# An antibody Fv against an IS110 family transposase

The binder covered a surface where a helix of the target ran beside a pair of strands, together with the loop leaving that helix and the target's N-terminus. The strands offered mostly aliphatic side chains, while the helix and loop offered charged and polar groups. The target was an IS110 family transposase from Lactobacillales, and the sequence used may be just one domain of it.

Target sequence: MRVVFGIDVSKVSSEVAILVNGEKVHNYTMSNDAIGFARLLGDLKTVHKPEIIFEATGVYSRRLQSFLDEHG

Starting Fv: VH: EVQLVESGGGLVQPGGSLRLSCAASGFTFSEYNMSWVRQAPGKGLEWVSVILPDGSTNYADSVKGRFTISRHNSKNTLYLQMNSLRAEDTAVYYCARLDLALDVWGQGTTVTVSS VL: DIVMTQSPSFLSASVGDRVTITCRASQGVSSAFLAWYQQKPGKAPKLLIYAAKFLESGVPSRFSGSGSGTEFTLTISSLQPEDFATYYCQQAYVGTPQTFGQGTKLEIK

Predicted complex (target, then binder):
């Protein structure tokens, strides 16, 4: 079993896709704030060793990366 | 082989206490979410509690304040401390590993709460 | 809490039949965290389907899962005598109580 979170980061929101064994099983939009990040963190914590792939770079992804680093 | 083995079940009076243990082997115990699930006689499965690798926990409302889930990672052991037991806590208690789903289950230990 | 409601609660069918069990959630659940379990009398449950549609290792290919949002199905394409059991759905997201459906008891005629 392989779980990948693909995150397309934009200014105020991000698109999250959850892929299991290479197939997208779910996707949603989250706000780029504590509420949206908390939902993503809960998704990640449900999985042993999830992989995260960001599809946007630069300043927009920095806030999300800091939140994830802060929480492990 | 990945394996979970529960122990510590038995007969206890209402208001009493009991501690269940679950011995884990065949995987890196400290990296996984661990859960307790119970099943009353003739009834369905009921989620009881989960503990995450970071030590955070959650409980079903029916057991909050009475039950405490814990883990000892160097001993590969999960615990459930059950206090203030009631007749409705009578069940088989299963230890299970959570990774997207409960992919590994023990065989269960029976707790009977009766006068 | 998300309430998971299975239908039917009880089902009787013949060997070779196609069987469908439905699980409905009281609010939307991520397919990633939707699971199906089989439990035979006197035994621990065992995982059949994870992420709504993926078979756990060793599960026969006659089992399949589908669905999203609030409605999910488990299908047995050709019922075998060893499929006599009770089946449970569950949403397994750690951020909420990880509730099970009430179960579907399947009997073989």
């Amino acid at each position: 079993m392989r779980v990948v979170f693909g995150i397309d980061v934009s200014k105020v929101s991000s698109e999250v896709a959850i892929l299991v064994n290479g197939e997208k099983v779910h996707n949603y939009t989250m706000s780029n704030d504590a509420i949206g990040f908390a939902r993503l963190l809960g998704d990640l914590k449900t999985v042993h060793k999830p992989e995260i792939i960001f599809e946007a770079t630069g300043v927009y992804s920095r806030r999300l990366q800091s939140f994830l680093d802060e929480h492990g | 082989e990945v394996q979970l083995v529960e122990s510590g079940g038995g007969l206890v009076q209402p208001g009493g206490s009991l501690r269940l243990s679950c011995a884990a082997s065949g995987f890196t115990f400290s990296e996984y979410n661990m859960s307790w699930v119970r099943q009353a006689p003739g009834k369905g499965l009921e989620w009881v509690s989960v503990i995450l690798p970071d030590g955070s926990t959650n409980y079903a409302d029916s057991v909050k304040g009475r039950f405490t889930i814990s883990r000892h990672n160097s001993k590969n052991t999960l615990y459930l401390q059950m206090n203030s037991l009631r007749a409705e806590d009578t069940a088989v208690y299963y230890c299970a590993r959570l990774d997207l789903a409960l992919d590994v289950w023990g065989q269960g230990t029976t707790v009977t709460v009766s006068s | 809490d998300i309430v998971m409601t299975q239908s039917p609660s009880f089902l009787s069918a013949s060997v070779g039949d196609r069987v469908t069990i439905t699980c409905r959630a009281s609010q939307g659940v991520s397919s990633a965290f939707l699971a199906w379990y089989q439990q035979k009398p006197g035994k621990a449950p065992k995982l059949l389907i994870y992420a709504a549609k993926f078979l756990e290792s060793g599960v026969p290919s006659r089992f399949s899962g589908s669905g999203s949002g609030t409605e999910f199905t488990l299908t047995i394409s050709s019922l075998q005598p060893e499929d006599f059991a009770t089946y449970y759905c569950q949403q397994a997201y750690v951020g909420t109580p990880q509730t099970f459906g009430q179960g579907t008891k399947l009997e073989i005629k």

Nothing here was measured in the laboratory: both the structures and the effects on binding were computational predictions. Binder residues are marked HC for the heavy chain or LC for the light chain, and are numbered sequentially along each chain rather than by an antibody scheme. Each mutation was made on the running best, initially the starting Fv, and compared with it.

## Trial 1: LC Val94Leu

The modeled complex suggested that LC Val94Leu, in CDR-L3, loosened binding relative to the running best. The valine had rested against target Lys45 and Thr46 at the end of the helix, with its backbone hydrogen-bonded to Thr46. Leucine still touched both residues, but the hydrogen bond was gone. The longer side chain may have nudged the loop out of register, and the mutation was dropped.

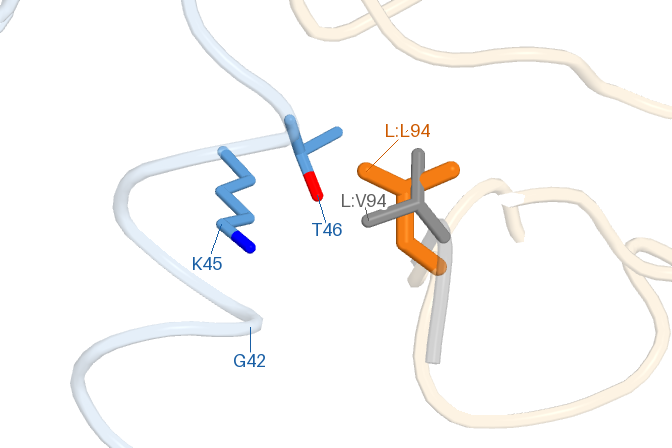
LC Val94Leu near target Gly42, Lys45 and Thr46, with the old side chain in gray, the new one in orange and target residues in blue. Throughout, dashed lines are the polar contacts of just the one model drawn; the description keeps to bonds found in a majority of the models.

## Trial 2: LC Phe33Trp

With LC Phe33Trp, in CDR-L1, predicted affinity fell below that of the running best. The phenylalanine had lain against target Asp43 and Thr46. Tryptophan kept those contacts and also reached Ile18 and Val47, so the contacts alone did not explain the loss. The larger ring may have been a strained fit between helix and strand. Phenylalanine stayed.

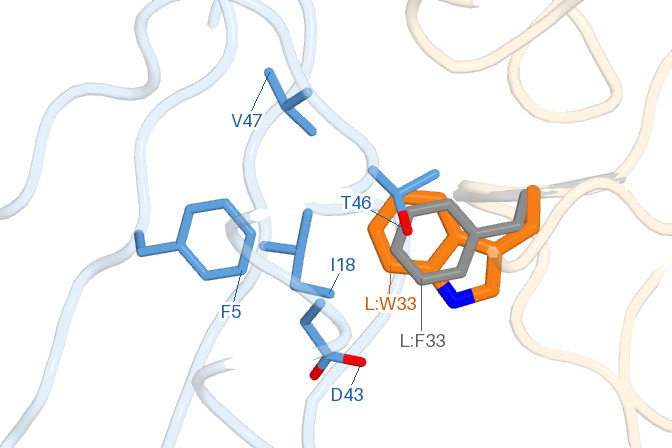
LC Phe33Trp among target Phe5, Ile18, Asp43, Thr46 and Val47.

## Trial 3: LC Ala51Val

The computed binding call for LC Ala51Val, in CDR-L2, was a loss. Alanine had touched target Val20, and valine added Val25. Around it, however, both LC Tyr50 and HC Leu100 lost contact with target Val20, and HC Asp99 came away from target Met1. The branched side chain probably acted as a wedge, holding its neighbors off the target, and it was not kept.

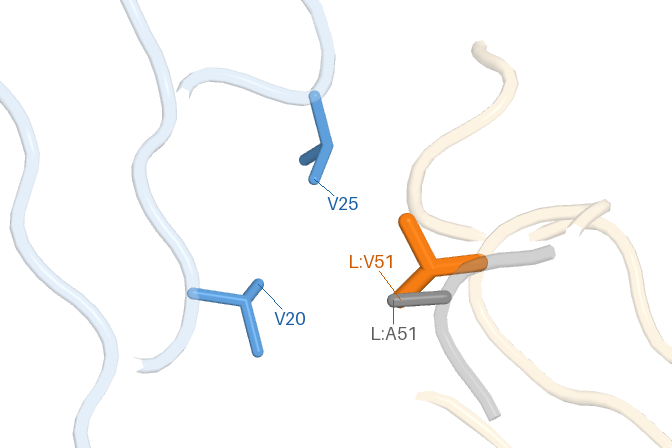
LC Ala51Val beside target Val20 and Val25.

## Trial 4: LC Val94Thr

Predicted binding after LC Val94Thr was reduced. Threonine has nearly the shape of valine, and it preserved the backbone hydrogen bond to target Thr46 while adding a side-chain bond to the same residue. But it no longer leaned on target Lys45, and LC Tyr93 lost its hydrogen bond to the backbone of target Arg39. Taken with the leucine result, this suggested that the site preferred a side chain both compact and nonpolar, so valine remained.

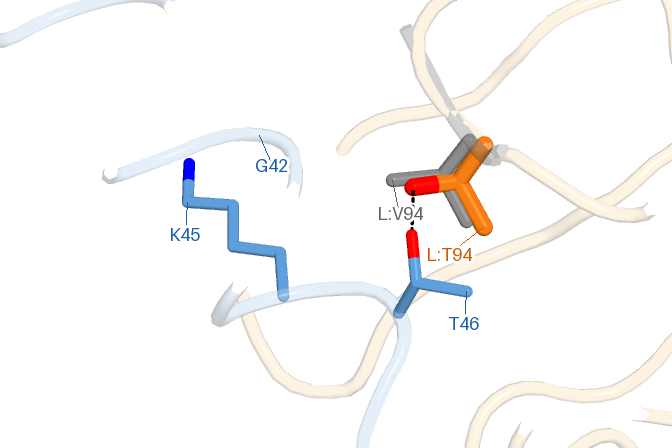
LC Val94Thr next to target Gly42, Lys45 and Thr46.

## Trial 5: LC Phe54His

LC Phe54His, in CDR-L2, was a probable wash for predicted binding. Phenylalanine had spread across target Val20, Asn21, Glu23 and Val25, around the turn between the strands. The smaller, more polar histidine touched only Val20 and Glu23, while neighboring LC Lys53 settled against target Glu23. The full reach of the phenyl ring thus seemed dispensable, but the running best stood.

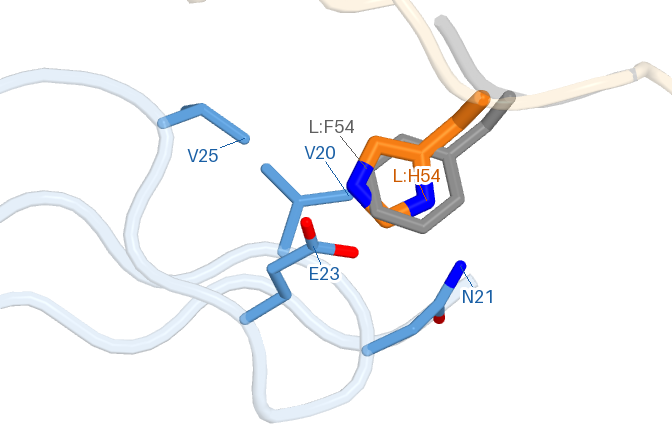
LC Phe54His with target Val20, Asn21, Glu23 and Val25.

## Trial 6: LC Tyr93Trp

The model suggested that LC Tyr93Trp, in CDR-L3, left binding about where it was. Tyrosine had lain along the target helix over Arg39, Gly42 and Asp43, hydrogen-bonding to the Arg39 backbone. Tryptophan still covered Arg39 and Gly42 but made its hydrogen bond to Asp43 instead. The helix face apparently had room for either ring, and tyrosine was retained.

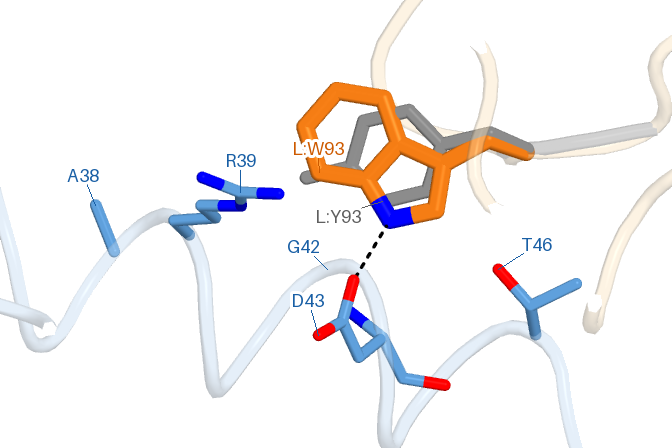
LC Tyr93Trp along target Arg39, Gly42, Asp43 and Thr46.

## Trial 7: HC Tyr32Pro

For HC Tyr32Pro, in CDR-H1, computed affinity was diminished against the running best. Tyrosine had both pressed against target His48 and hydrogen-bonded to it, whereas proline only grazed it. HC Glu31 moved into closer contact with the histidine, evidently without making up the difference. Proline has no polar side-chain group and also constrains the backbone, and either could have contributed. It was discarded.

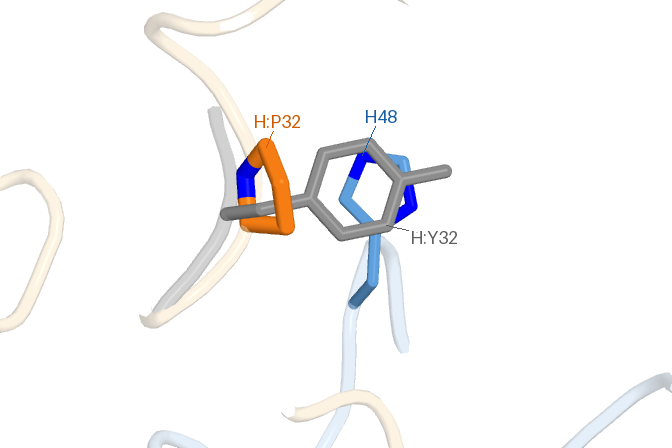
HC Tyr32Pro beside target His48.

## Trial 8: LC Tyr93Leu

The predicted call for LC Tyr93Leu was no change in binding. Leucine gave up the tyrosine's hydrogen bond to target Arg39 and its close fit along the helix, merely brushing Gly42, Asp43 and Thr46. That so much could go with no clear cost suggested that the aromatic contacts here contributed little on balance. The running best was left as it was.

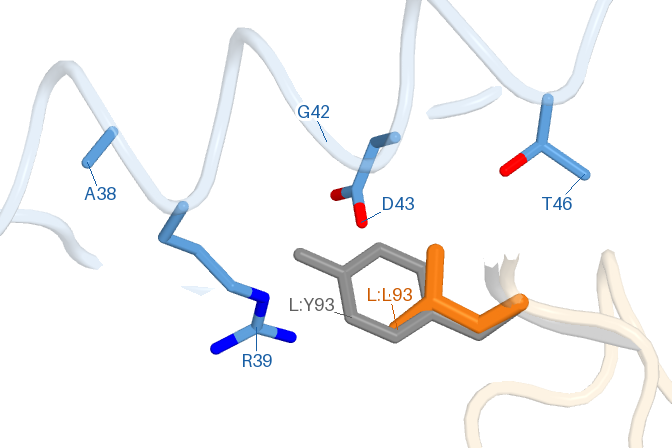
LC Tyr93Leu facing target Arg39, Gly42, Asp43 and Thr46.

## Trial 9: HC Asn33Asp

Modeled binding after HC Asn33Asp, in CDR-H1, was essentially unchanged. Asparagine had hydrogen-bonded to the backbone of target Lys45. Aspartate, lacking the amide donor, made only glancing contact with Lys45 and Thr46. Either the bond was worth little or a negative charge near the lysine offset its loss. Asparagine stayed.

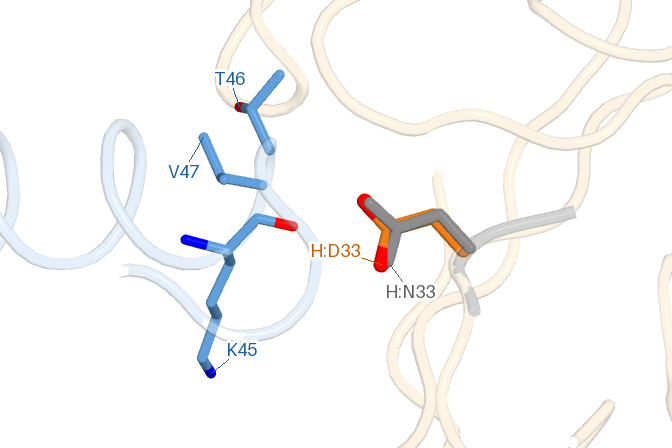
HC Asn33Asp near target Lys45, Thr46 and Val47.

## Trial 10: LC Tyr50Asp

LC Tyr50Asp came out of the prediction as a probable impairment. This framework tyrosine, just ahead of CDR-L2, had covered target Met1 and Val20 and hydrogen-bonded to Asn21. Aspartate reached only Met1. HC Asp99 also lost target Met1 and LC Phe54 lost target Asn21, although LC Lys53 drew closer to target Glu23. A short, charged side chain was likely a poor cover for this largely nonpolar patch, and the mutation was rejected.

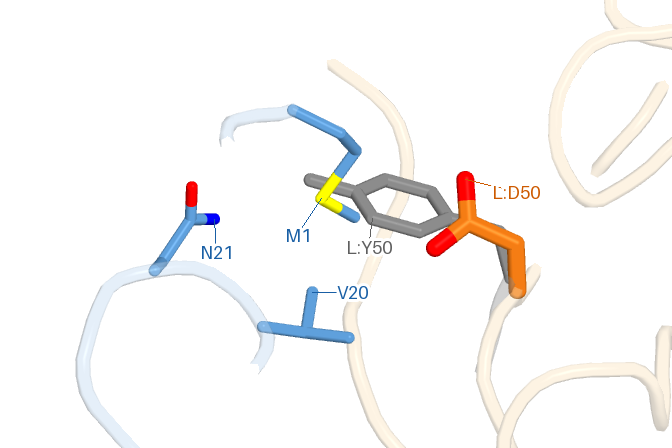
LC Tyr50Asp with target Met1, Val20 and Asn21.

## Trial 11: LC Ser31Thr

In the modeled complex, LC Ser31Thr, in CDR-L1, neither tightened nor loosened binding appreciably. Serine had only skimmed target Val25 and His26. Threonine sat against Val25 and hydrogen-bonded to its backbone. A hydrogen bond at an exposed strand edge often just replaces one to water, which may be why it earned nothing. Serine was kept.

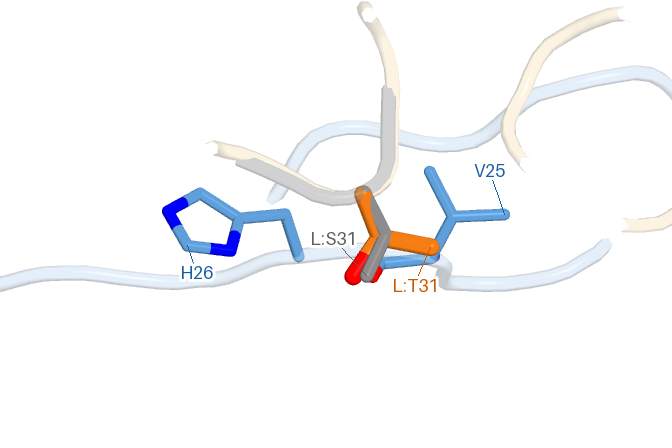
LC Ser31Thr alongside target Val25 and His26.

## Trial 12: HC Asp54Tyr

HC Asp54Tyr, in CDR-H2, lowered predicted affinity relative to the running best. Aspartate had formed a salt bridge with target Lys45, while tyrosine found no consistent contact with the target. The simplest reading was that the lysine's charged tip had lost its partner and received nothing in return. Aspartate remained.

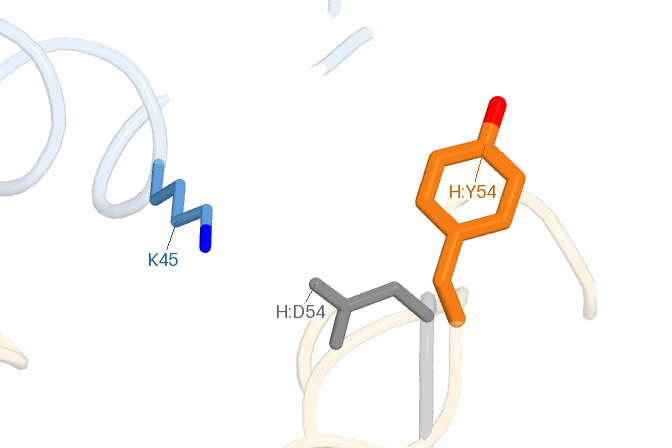
HC Asp54Tyr and target Lys45.

## Trial 13: HC Tyr32Lys

The modeled verdict on HC Tyr32Lys was a loss of binding. Lysine still lay against target His48 but lacked the tyrosine's hydrogen bond, and elsewhere LC Lys53 gained contact with target Glu23. Both lysine and proline had removed the ring and its hydroxyl, so simple contact with the histidine did not appear to be enough. Tyrosine was again retained.

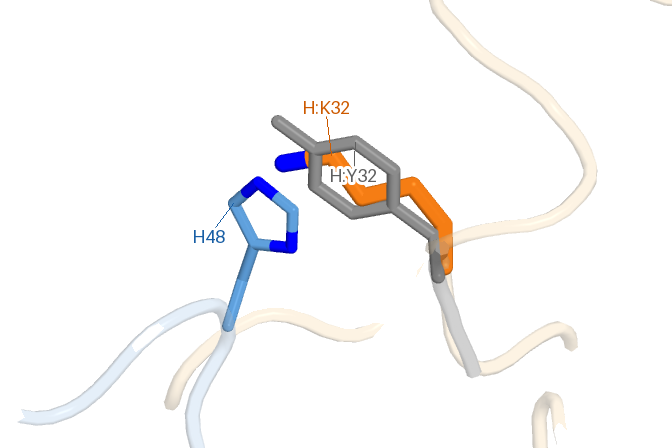
HC Tyr32Lys against target His48.

## Trial 14: LC Phe54Gln

Binding after LC Phe54Gln was predicted to be much the same. Glutamine kept the contact with target Val20, let go of Val25, and replaced the ring's contacts at Asn21 and Glu23 with hydrogen bonds. LC Ala51 picked up target Val25, while LC Tyr93 lost its bond to the backbone of target Arg39. As with histidine, this partly polar turn seemed to accept a polar partner as readily as a phenyl ring. The mutation was not carried forward.

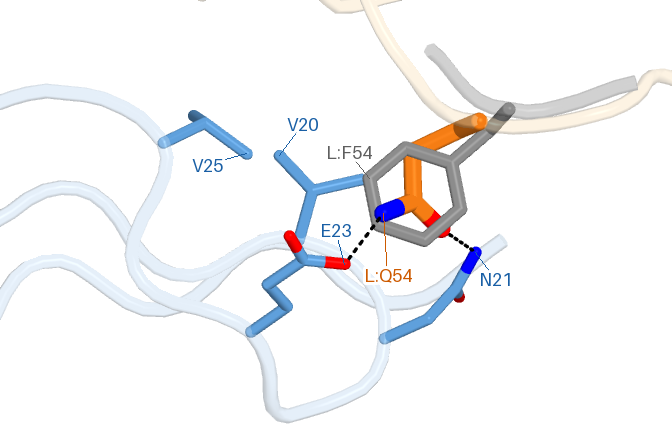
LC Phe54Gln by target Val20, Asn21, Glu23 and Val25.

## Trial 15: LC Tyr93Gly

LC Tyr93Gly was, by computation, probably neutral for binding. With no side chain, the position lost its contacts with target Arg39, Gly42 and Asp43 and kept only a faint touch on Thr46. Tryptophan, leucine and glycine had all fared about as well as tyrosine, a good sign that this side chain was not carrying the interface. The running best did not change.

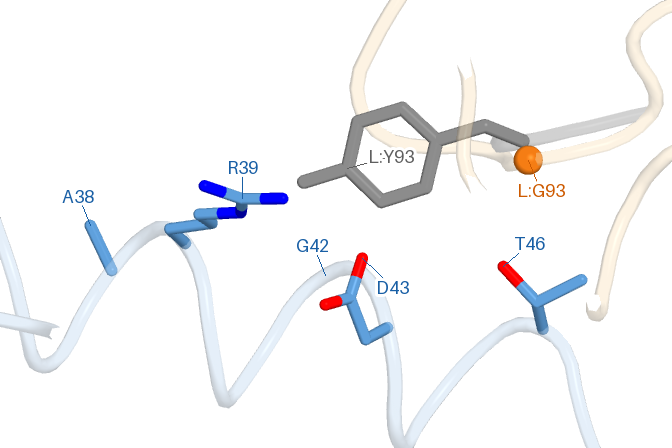
LC Tyr93Gly opposite target Arg39, Gly42, Asp43 and Thr46.

## Trial 16: HC Leu52Phe

The modeled complex indicated that HC Leu52Phe, in CDR-H2, made no real difference to binding. Phenylalanine lay against target Lys45 as leucine had. The salt bridge from HC Asp54 to that lysine disappeared, but HC Ser56 hydrogen-bonded to it instead. Set beside HC Asp54Tyr, this suggested that the lysine needed a polar partner, though not necessarily the same one. Leucine stayed.

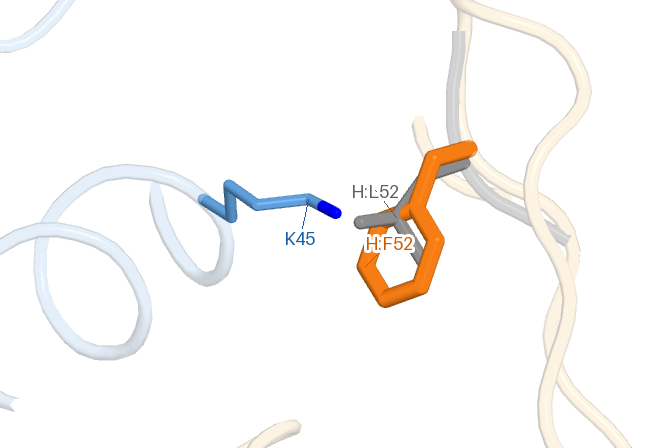
HC Leu52Phe next to target Lys45.

## Trial 17: HC Leu100Ile

With HC Leu100Ile, in CDR-H3, predicted affinity improved over the running best. Leucine had reached into a nonpolar cluster of target Met1, Val3, Val20 and Val47, while its backbone hydrogen-bonded to that of Thr46. Isoleucine kept the backbone bond but, of that cluster, touched only Met1. HC Asp99 also lost target Met1, and LC Tyr93 lost its bond to target Arg39.

The contacts did not explain the gain, since they had only thinned. Possibly the leucine had been an awkward fit that isoleucine relieved by not reaching as far. This variant became the running best.

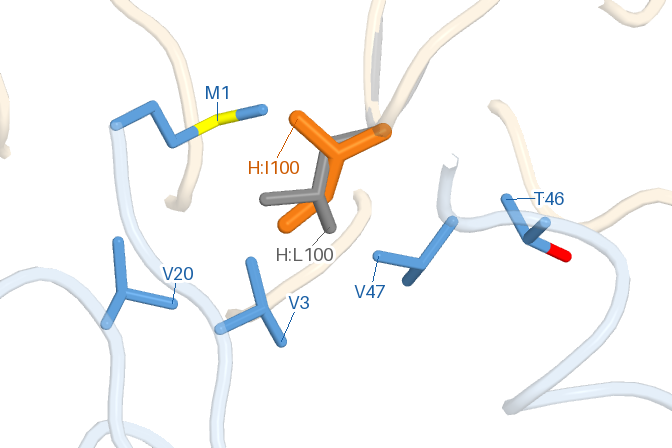
HC Leu100Ile among target Met1, Val3, Val20, Thr46 and Val47.

## Trial 18: HC Ile100Gly

The computed call for HC Ile100Gly was a gain in binding over the isoleucine variant. Glycine gave up the contact with target Met1 and retained the backbone hydrogen bond to Thr46, while LC Phe33 now reached target Val47. The position may have been useful mainly for its backbone, with the complex seating better as the side chain withdrew from the cluster. Glycine was carried forward.

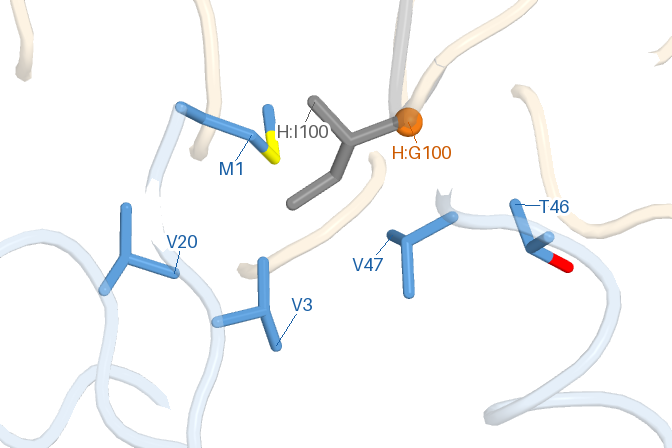
HC Ile100Gly with target Met1, Val3, Val20, Thr46 and Val47.

## The resulting design

The best design overall differed from the start only by HC Leu100Gly, reached by way of isoleucine. It was predicted to bind better than the starting Fv, and its interface was modeled with confidence.

Final Fv: VH: EVQLVESGGGLVQPGGSLRLSCAASGFTFSEYNMSWVRQAPGKGLEWVSVILPDGSTNYADSVKGRFTISRHNSKNTLYLQMNSLRAEDTAVYYCARLDGALDVWGQGTTVTVSS VL: DIVMTQSPSFLSASVGDRVTITCRASQGVSSAFLAWYQQKPGKAPKLLIYAAKFLESGVPSRFSGSGSGTEFTLTISSLQPEDFATYYCQQAYVGTPQTFGQGTKLEIK

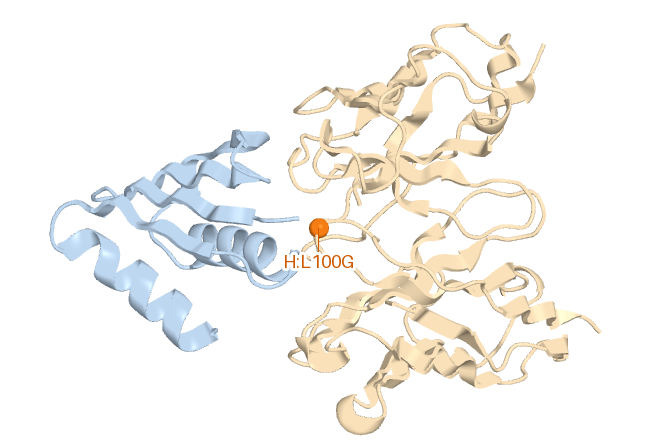
The whole final complex, with the target in pale blue, the binder in pale orange and the changed position, HC Leu100Gly, as orange spheres.

## What this target wants from a binder

The predictions favored a close hold on the end of the target helix and the loop after it. Target Thr46 took backbone hydrogen bonds from HC Gly100 and LC Val94, with glycine the best residue tried at the former position and a compact, nonpolar valine at the latter. Target His48 was best served by the ring and hydroxyl of HC Tyr32, and target Lys45 by a polar partner such as HC Asp54. Toward the strands, the models preferred LC Tyr50 over target Met1, Val20 and Asn21, a small LC Ala51 against Val20, and phenylalanine rather than tryptophan at LC position 33.

The substitutions tried at LC positions 31, 54 and 93 and HC positions 33 and 52 made little predicted difference. The models argued against extra bulk at LC positions 33, 51 and 94, a polar side chain at LC 94, aspartate at LC 50, and stripping target His48 or Lys45 of the tyrosine or polar partner each relied on. They also argued against filling the nonpolar cluster from HC position 100, where less side-chain contact went with better predicted binding.